The target was a response regulator from Phenylobacterium.

Target sequence: MRVLIVEDEPLIAASIEWELRDRGHEVLGPAASAAHAEDLARDGAPDLALVDINLVNRGDGVRLAHALRRIGVASVFVTGQVCEARENRDAALGLLAKPFPVESLDAVVRAAATLMAGGRPTAPPPCLELFAPFQGQRPRQDRSPQAAAV

Starting minibinder sequence: NNGRVHLPRPERLAKPLAFFAEMTEVVDAFRAYMAEHAGDDNKEAKEEYLRQMKAIIDRFIANSPELTDADIQFLHNLFLAIEASIQ

Co-folded model of the target and the binder:
């Protein structure tokens, strides 16, 4: 998958990028700001964004997740601010709570991909809390007939 | 599923975890120092921080012959991002 990383902490961003690339994903960014992330998403068309709520300006991660959603890019929050992520669950598919084992990132991305395709992830990692359902996903009719036919 | 045999090598995965853990300890110590010395110039502390972070990166490169040119470029870019983050 093409994954946009939005994280202003260089070391955290690098650890995420290294693991995702090692697992065969394509990485856009990392972007340290919402403005840079929006530019990368517009140009690179990521499938998913991993968005830190705690960017340089408070609230920028939530605002960014809403902006990305409008251009068809789903987000997962990556944060130690679990309560703030839950309060803004309409902006994202779920949250990945810090600290998390980086080896779980492949499973996180695959679970998000399954959810975006209208399926149900069978074994999401414990560090991933999916917001059930992502508010526009209530009916199974949002899923393609091809997914339903299998 | 032998059709997808490109599994990550355990040695490679283990090395990145230890590398990032060591750098995280230096970051945490630097942040504690900067919080305690808010308002000071801190030029020497910033220089020592960058020296320590570069030493960790250089040692990881030297001890990891399996790294590709792209991996090495990634690690150099990481240092540039760390340097930029403290202005």
């Amino acid at each position: 998958m093409r994954v946009l990383i939005v994280e202003d902490e260089p070391l955290i961003a690098a650890s995420i990028e290294w693991e995702l690339r090692d697992r065969g994903h394509e990485v856009l960014g990392p972007a340290a700001s919402a403005a840079h992330a929006e530019d990368l998403a517009r140009d690179g068309a990521p499938d998913l964004a991993l968005v830190d709520i705690n960017l340089v300006n408070r609230g920028d991660g939530v605002r960014l997740a809403h902006a990305l959603r409008r251009i068809g890019v789903a987000s997962v929050f990556v944060t130690g601010q679990v309560c703030e992520a839950r309060e803004n669950r309409d902006a994202a598919l779920g949250l990945l709570a810090k600290p998390f084992p980086v080896e779980s990132l492949d499973a996180v991305v695959r679970a998000a991909a399954t959810l975006m395709a209208g399926g149900r992830p069978t074994a999401p990692p414990p560090c991933l809390e999916l917001f059930a359902p992502f508010q526009g996903q209530r009916p199974r009719q949002d899923r393609s007939p091809q997914a339903a036919a299998v | 599923n032998n059709g997808r045999v490109h599994l990550p090598r355990p040695e490679r995965l283990a090395k990145p975890l230890a590398f990032f853990a060591e750098m995280t300890e230096v970051v945490d110590a630097f942040r504690a120092y900067m919080a305690e010395h808010a308002g000071d110039d801190n030029k020497e502390a910033k220089e020592e921080y960058l020296r320590q972070m570069k030493a960790i990166i250089d040692r990881f490169i030297a001890n990891s012959p399996e790294l590709t040119d792209a991996d090495i470029q990634f690690l150099h870019n990481l240092f540039l991002a760390i340097e930029a983050s403290i202005q």

All structures and binding outcomes described here were computed rather than measured.

The binder mutation Phe20Tyr caused a large predicted loss of affinity. In the starting design, Phe20 on helix 1 lay against target Ala14, Ser15 and Trp18, whereas the variant could not be placed reliably on the target. The added hydroxyl may have been hard to accommodate in this largely nonpolar patch.

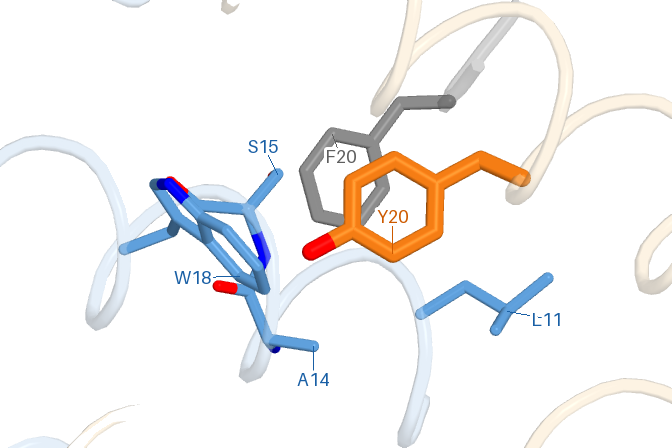
Phe20Tyr near target Leu11, Ala14, Ser15 and Trp18, with the old side chain in gray, the new one in orange and target residues in blue. In every panel, a dashed line is a polar contact in that particular model; the text follows the consensus of the predictions, so the two can differ.

With Arg9Tyr, also on helix 1, predicted affinity increased. Arg9 had made no consistent contact, but the tyrosine hydrogen-bonded to target Glu19 and rested against both Glu19 and Arg23, a polar surface that probably suited a ring tipped with a hydroxyl. Binder Phe60 also gained contact with target Trp18. This variant became the current lead.

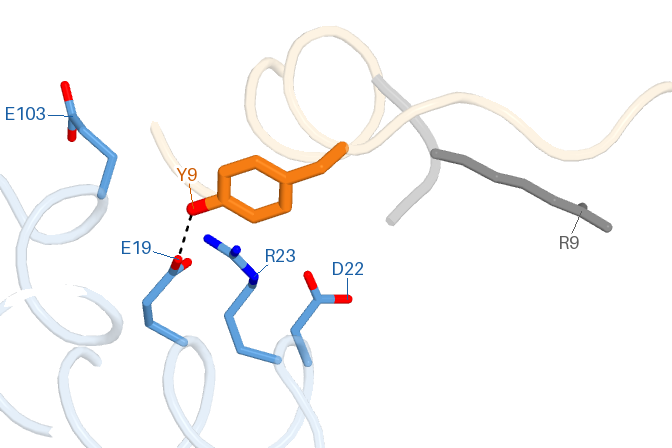
Arg9Tyr near target Glu19, Asp22, Arg23 and Glu103, with the old binder superimposed on the new pose.

Phe74Tyr, on helix 3, sharply decreased predicted affinity. The phenylalanine had covered target Ala14, Glu17 and Trp18, and the variant had no dependable binding pose. As at binder position 20, a longer, more polar ring may have fitted poorly beside the target's tryptophan.

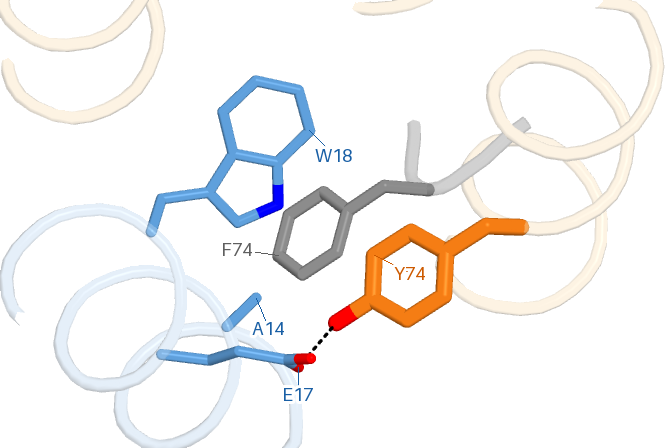
Phe74Tyr beside target Ala14, Glu17 and Trp18.

Ser85Met, near the end of helix 3, produced a predicted loss. Serine and methionine both touched target Pro10, so the contacts did not explain the difference.

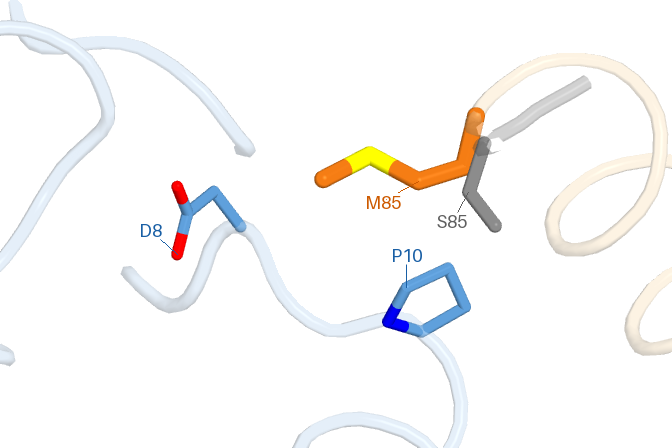
Ser85Met near target Asp8 and Pro10.

Together, Gly3Asn, Leu17Lys and Asn42Leu gave a predicted gain, and all three were carried into the current lead. On helix 1, Leu17 had only grazed target Val102, while Lys17 formed a salt bridge with target Glu103. Binder loop positions 3 and 42 made no lasting contact before or after. The salt bridge was the visible change, but this variant could not show which mutation was responsible.

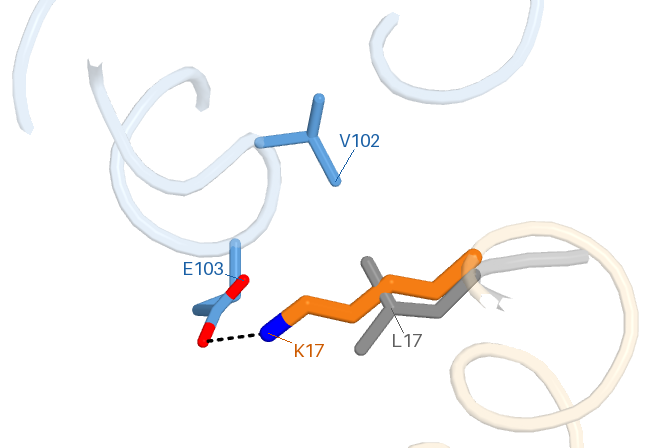
Leu17Lys beside target Val102 and Glu103.

The combination of Phe20Ile, Asp71Pro and Leu75Arg led to a large predicted loss. All three original residues had touched target Trp18, Phe20 from helix 1 and the others from helix 3, and no reliable pose remained. Removing an aromatic ring, placing proline in a helix and introducing charge at a nonpolar contact could each have contributed.

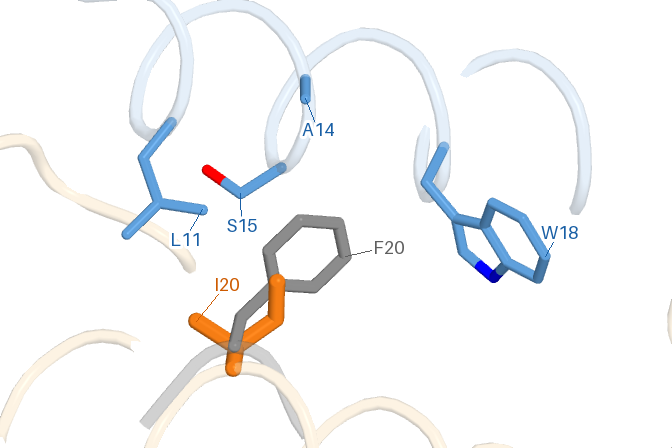
Phe20Ile near target Leu11, Ala14, Ser15 and Trp18, with the variant superimposed on the earlier design's pose.

Predicted affinity increased with Pro16Arg on helix 1. Proline had contacted only target Trp18. Arginine kept that contact, lay against target Asp22 and formed salt bridges with both Glu19 and Asp22. Elsewhere, binder Phe19 reached target Trp18 and binder Met53 reached target Leu11, while binder Arg4 let go of Trp18 and Asp22, and binder Arg12 lost its packing against Asp22. Charge complementarity, the removal of a helical proline, or both may have helped. The variant became the current lead.

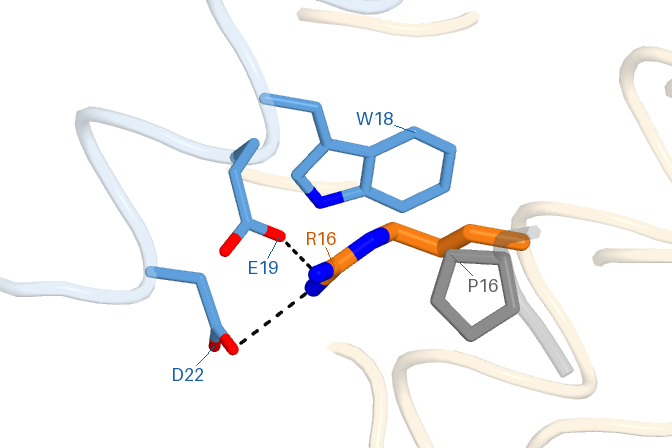
Pro16Arg beside target Trp18, Glu19 and Asp22.

Asp71Leu left predicted affinity essentially unchanged and was not kept. On helix 3, leucine settled against target Trp18, which the aspartate had only brushed in the current lead. Binder Leu67 lost its own contact with that ring, so one nonpolar contact may simply have replaced another.

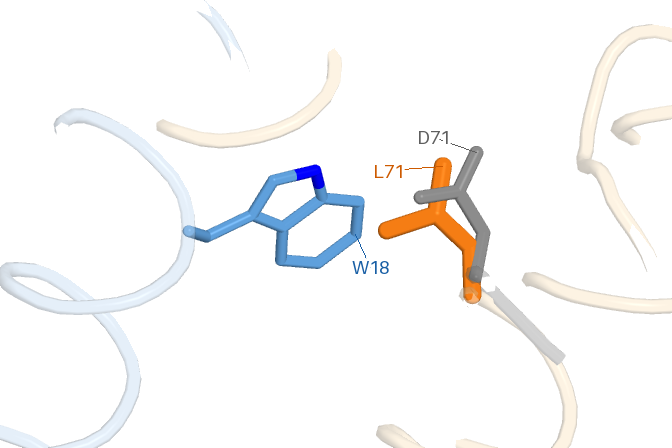
Asp71Leu beside target Trp18.

A predicted loss followed Leu13Phe on helix 1. Leucine had lain against target Glu103, and phenylalanine touched Val102 as well, but the salt bridge from binder Lys17 to Glu103 disappeared. The bulkier ring may have fitted this partly acidic edge less well, despite its wider reach.

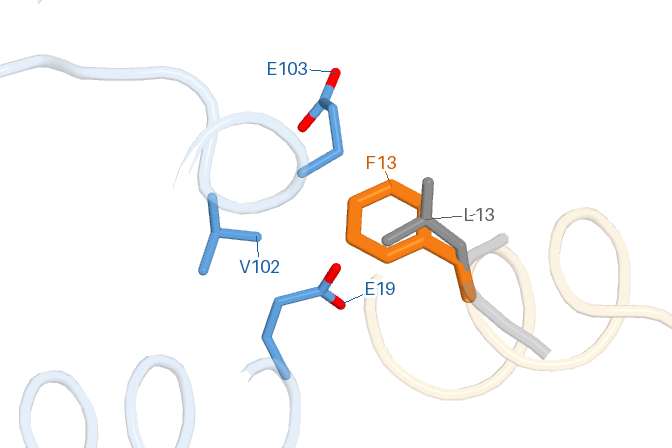
Leu13Phe near target Glu19, Val102 and Glu103.

Met23Leu made no appreciable difference to predicted affinity and was not adopted. Both side chains met target Leu11 from helix 1, suggesting that either hydrophobic residue could serve. On helix 3, binder Ile82 took over a contact with Leu11 from binder Leu78.

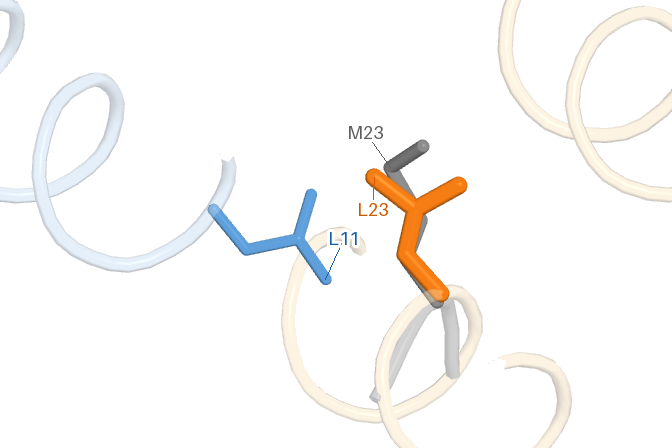
Met23Leu beside target Leu11.

When Phe19Tyr, Met53Leu and Leu67Asp were combined, predicted affinity decreased. Position 19 on binder helix 1 lost target Trp18, position 53 on helix 2 lost target Leu11, and the loop aspartate at 67 barely reached Trp18, against which the leucine had rested. Thinner nonpolar coverage was a plausible cause, despite new contacts from helix 3, but the mutations could not be separated.

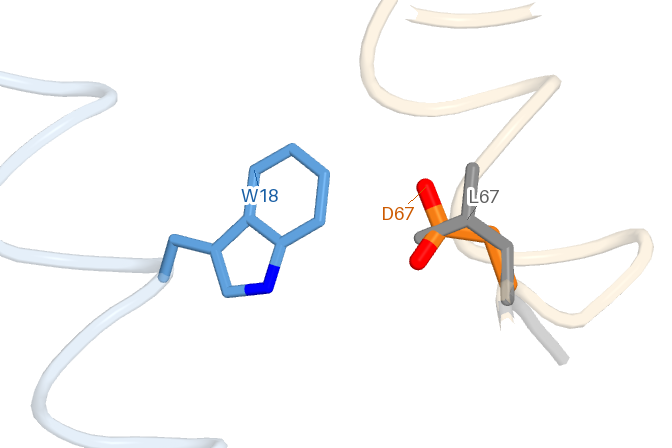
Leu67Asp near target Trp18.

The conservative mutation Arg12Lys on helix 1 was neutral for predicted affinity, and the current lead stood. Lysine preserved the salt bridge to target Asp22, so either positive side chain appeared adequate. Binder Arg16 lost its salt bridge to target Glu19 without evident cost.

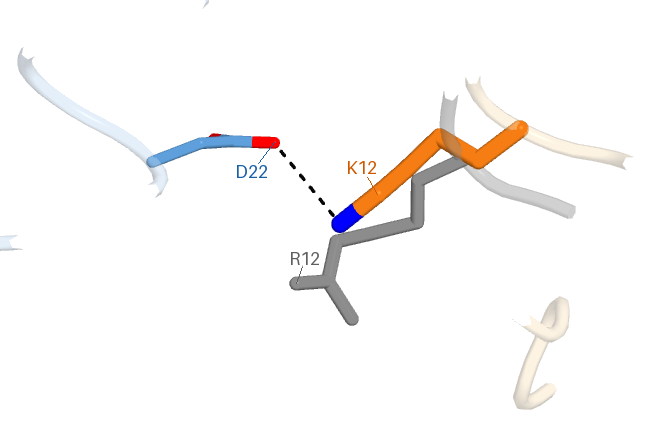
Arg12Lys beside target Asp22.

Leu13Arg, Val27Arg and Met53Ile together yielded neither a predicted gain nor a loss, and were set aside. On helix 1, Arg13 touched target Glu103 as leucine had, while Arg27 kept the valine's contact with target Leu11 and added a salt bridge to target Glu9. On helix 2, Ile53 no longer reached Leu11. These changes may have offset one another, or each may have mattered little.

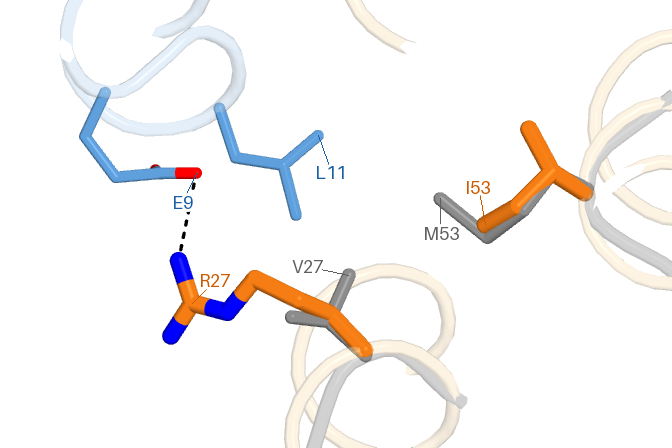
Val27Arg and Met53Ile near target Glu9 and Leu11.

Leu78Lys decreased predicted affinity. From helix 3, leucine had spanned target Pro10, Leu11 and Ala14. Lysine retained only Ala14 and formed a salt bridge with target Glu17, while binder Ser85 lost contact with Pro10. The new charge pair apparently did not compensate for uncovering the hydrophobic patch.

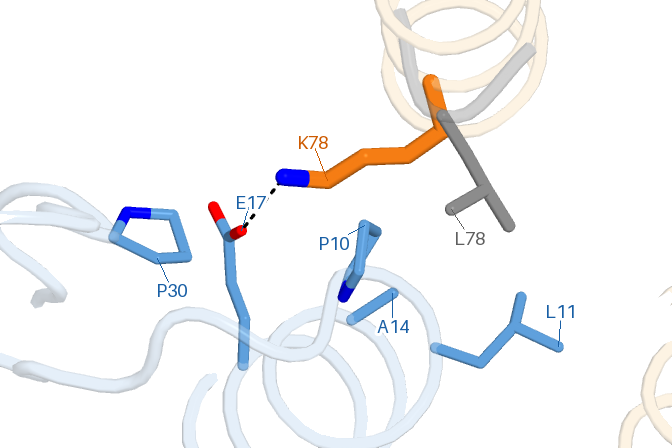
Leu78Lys near target Pro10, Leu11, Ala14 and Glu17.

For Lys17Pro, the predicted loss was large. The salt bridge to target Glu103 vanished, and neighboring contacts went with it: binder Tyr9, Leu13 and Arg16 lost their packing against target Glu19, Glu103 and Asp22, respectively. Proline lacks a backbone amide hydrogen, and it probably distorted this stretch of helix 1.

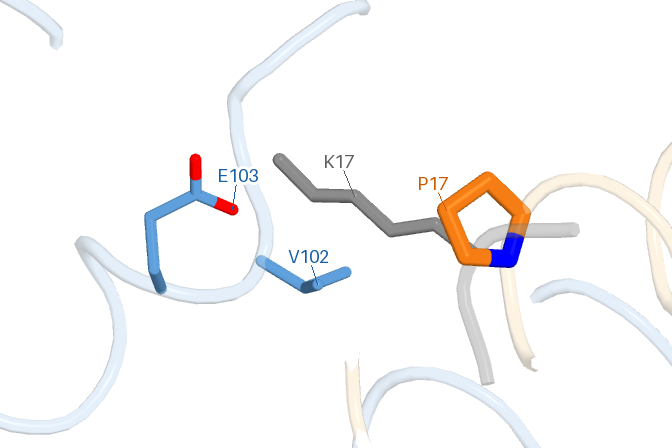
Lys17Pro near target Val102 and Glu103.

The reversion Lys17Leu kept predicted affinity about level, and lysine stayed in the current lead. Leucine gave up the salt bridge to target Glu103 and only skimmed Val102. The bridge therefore seemed dispensable in this background, which pointed to the backbone as the cause of the proline result and cautioned against crediting Lys17 alone for the earlier gain.

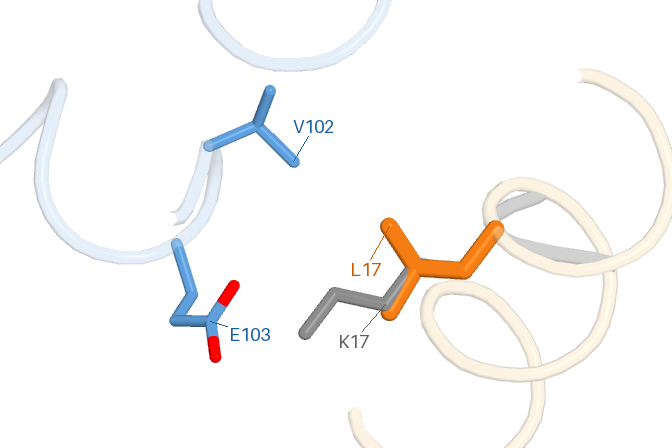
Lys17Leu near target Val102 and Glu103.

A variant carrying Arg16Trp, Arg31Asp and Phe74Val showed little change in predicted affinity and was not taken forward. On helix 1, Trp16 kept contact with target Trp18 but lost the salt bridges to Glu19 and Asp22, and Asp31 lost the one to target Glu9. On helix 3, Val74 touched target Glu17 but no longer Ala14 or Trp18. Binder Phe19 and Phe20 also left Trp18, while binder Arg12 and Leu13 moved onto it. Such repacking may have compensated, though the contacts did not fully explain why so many losses were tolerated.

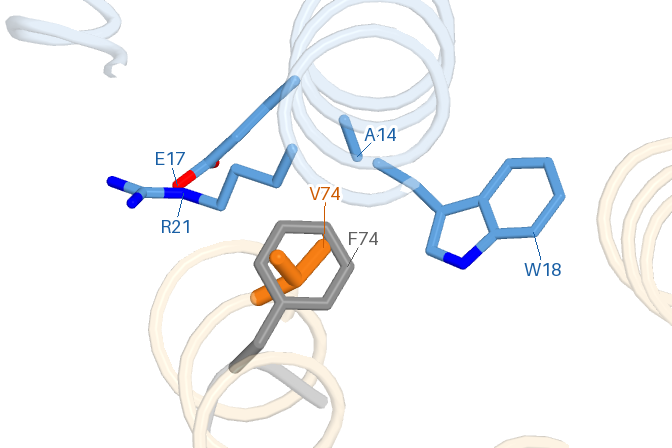
Phe74Val near target Ala14, Glu17, Trp18 and Arg21.

Predicted affinity decreased steeply with Thr24Ile, Leu67Arg and Leu78Arg. Position 24 on binder helix 1 remained at the fringe of target Leu11, and the loop arginine at 67 lost the leucine's contact with target Trp18. Like lysine before it, Arg78 abandoned target Pro10 and Leu11 for a salt bridge with Glu17. Replacing two interface leucines with charged residues probably accounted for the loss, although their shares were unknown.

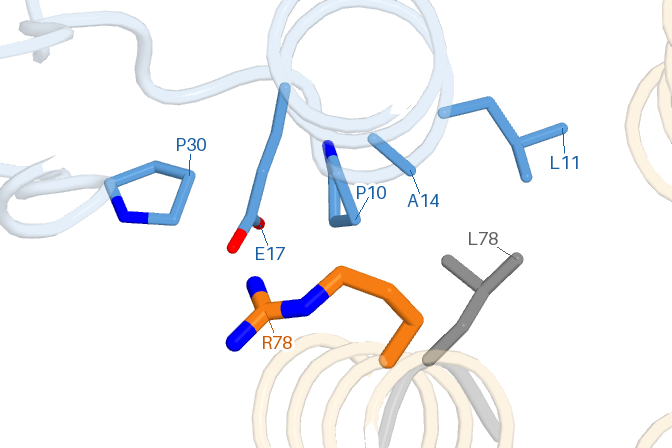
Leu78Arg near target Pro10, Leu11, Ala14 and Glu17.

Tyr9Asn, Leu13Tyr and Phe20Tyr, all on helix 1, together brought a predicted loss. Asn9 no longer engaged target Glu19 or Arg23, although Tyr13 hydrogen-bonded to both. Tyr20 touched only target Ser15, where phenylalanine had also covered Leu11, Ala14 and Trp18. This agreed with the earlier result for Phe20Tyr alone, although here a pose was retained and the other mutations may also have played a part.

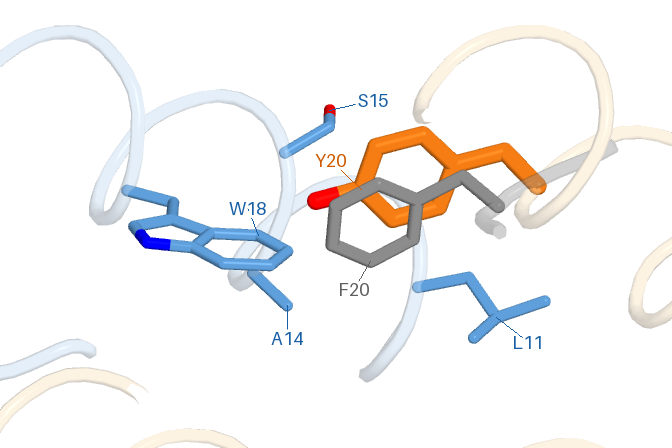
Phe20Tyr near target Leu11, Ala14, Ser15 and Trp18.

The best design overall carried Gly3Asn, Arg9Tyr, Pro16Arg, Leu17Lys and Asn42Leu. It showed a large predicted gain in affinity over the starting design, and its interface was modelled with confidence.

Final minibinder sequence: NNNRVHLPYPERLAKRKAFFAEMTEVVDAFRAYMAEHAGDDLKEAKEEYLRQMKAIIDRFIANSPELTDADIQFLHNLFLAIEASIQ

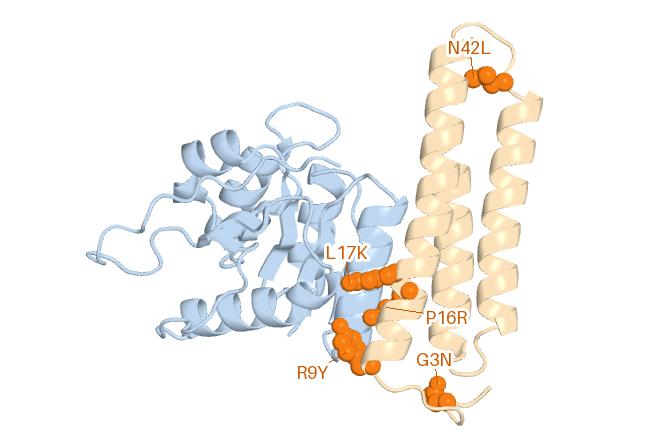
The final complex, with the target in pale blue, the binder in pale orange and the side chains that differ from the start as orange spheres.

Overall, the predictions favored nonpolar coverage of the target helix bearing Pro10, Leu11, Ala14 and Trp18. Binder Phe20 and Leu78 were the best-supported anchors, and Phe19, Phe60, Leu67, Phe74 and Leu75 joined Phe20 around target Trp18. Binder position 23 accepted methionine or leucine against target Leu11, and serine was preferred to methionine at position 85.

Along the acidic rim formed by target Glu19 and Asp22, the predictions favored tyrosine at binder position 9 and arginine over proline at 16, with arginine or lysine serving at 12. Individual salt bridges, including those to target Glu9 and Glu103, appeared less important than the hydrophobic center and an intact helix 1. The changes to avoid, on these predictions, were tyrosine at binder positions 20 and 74, phenylalanine at 13, proline at 17, and a positive side chain at 78. Charged residues at 67 or 75 were also suspect, although they were tried only alongside other mutations.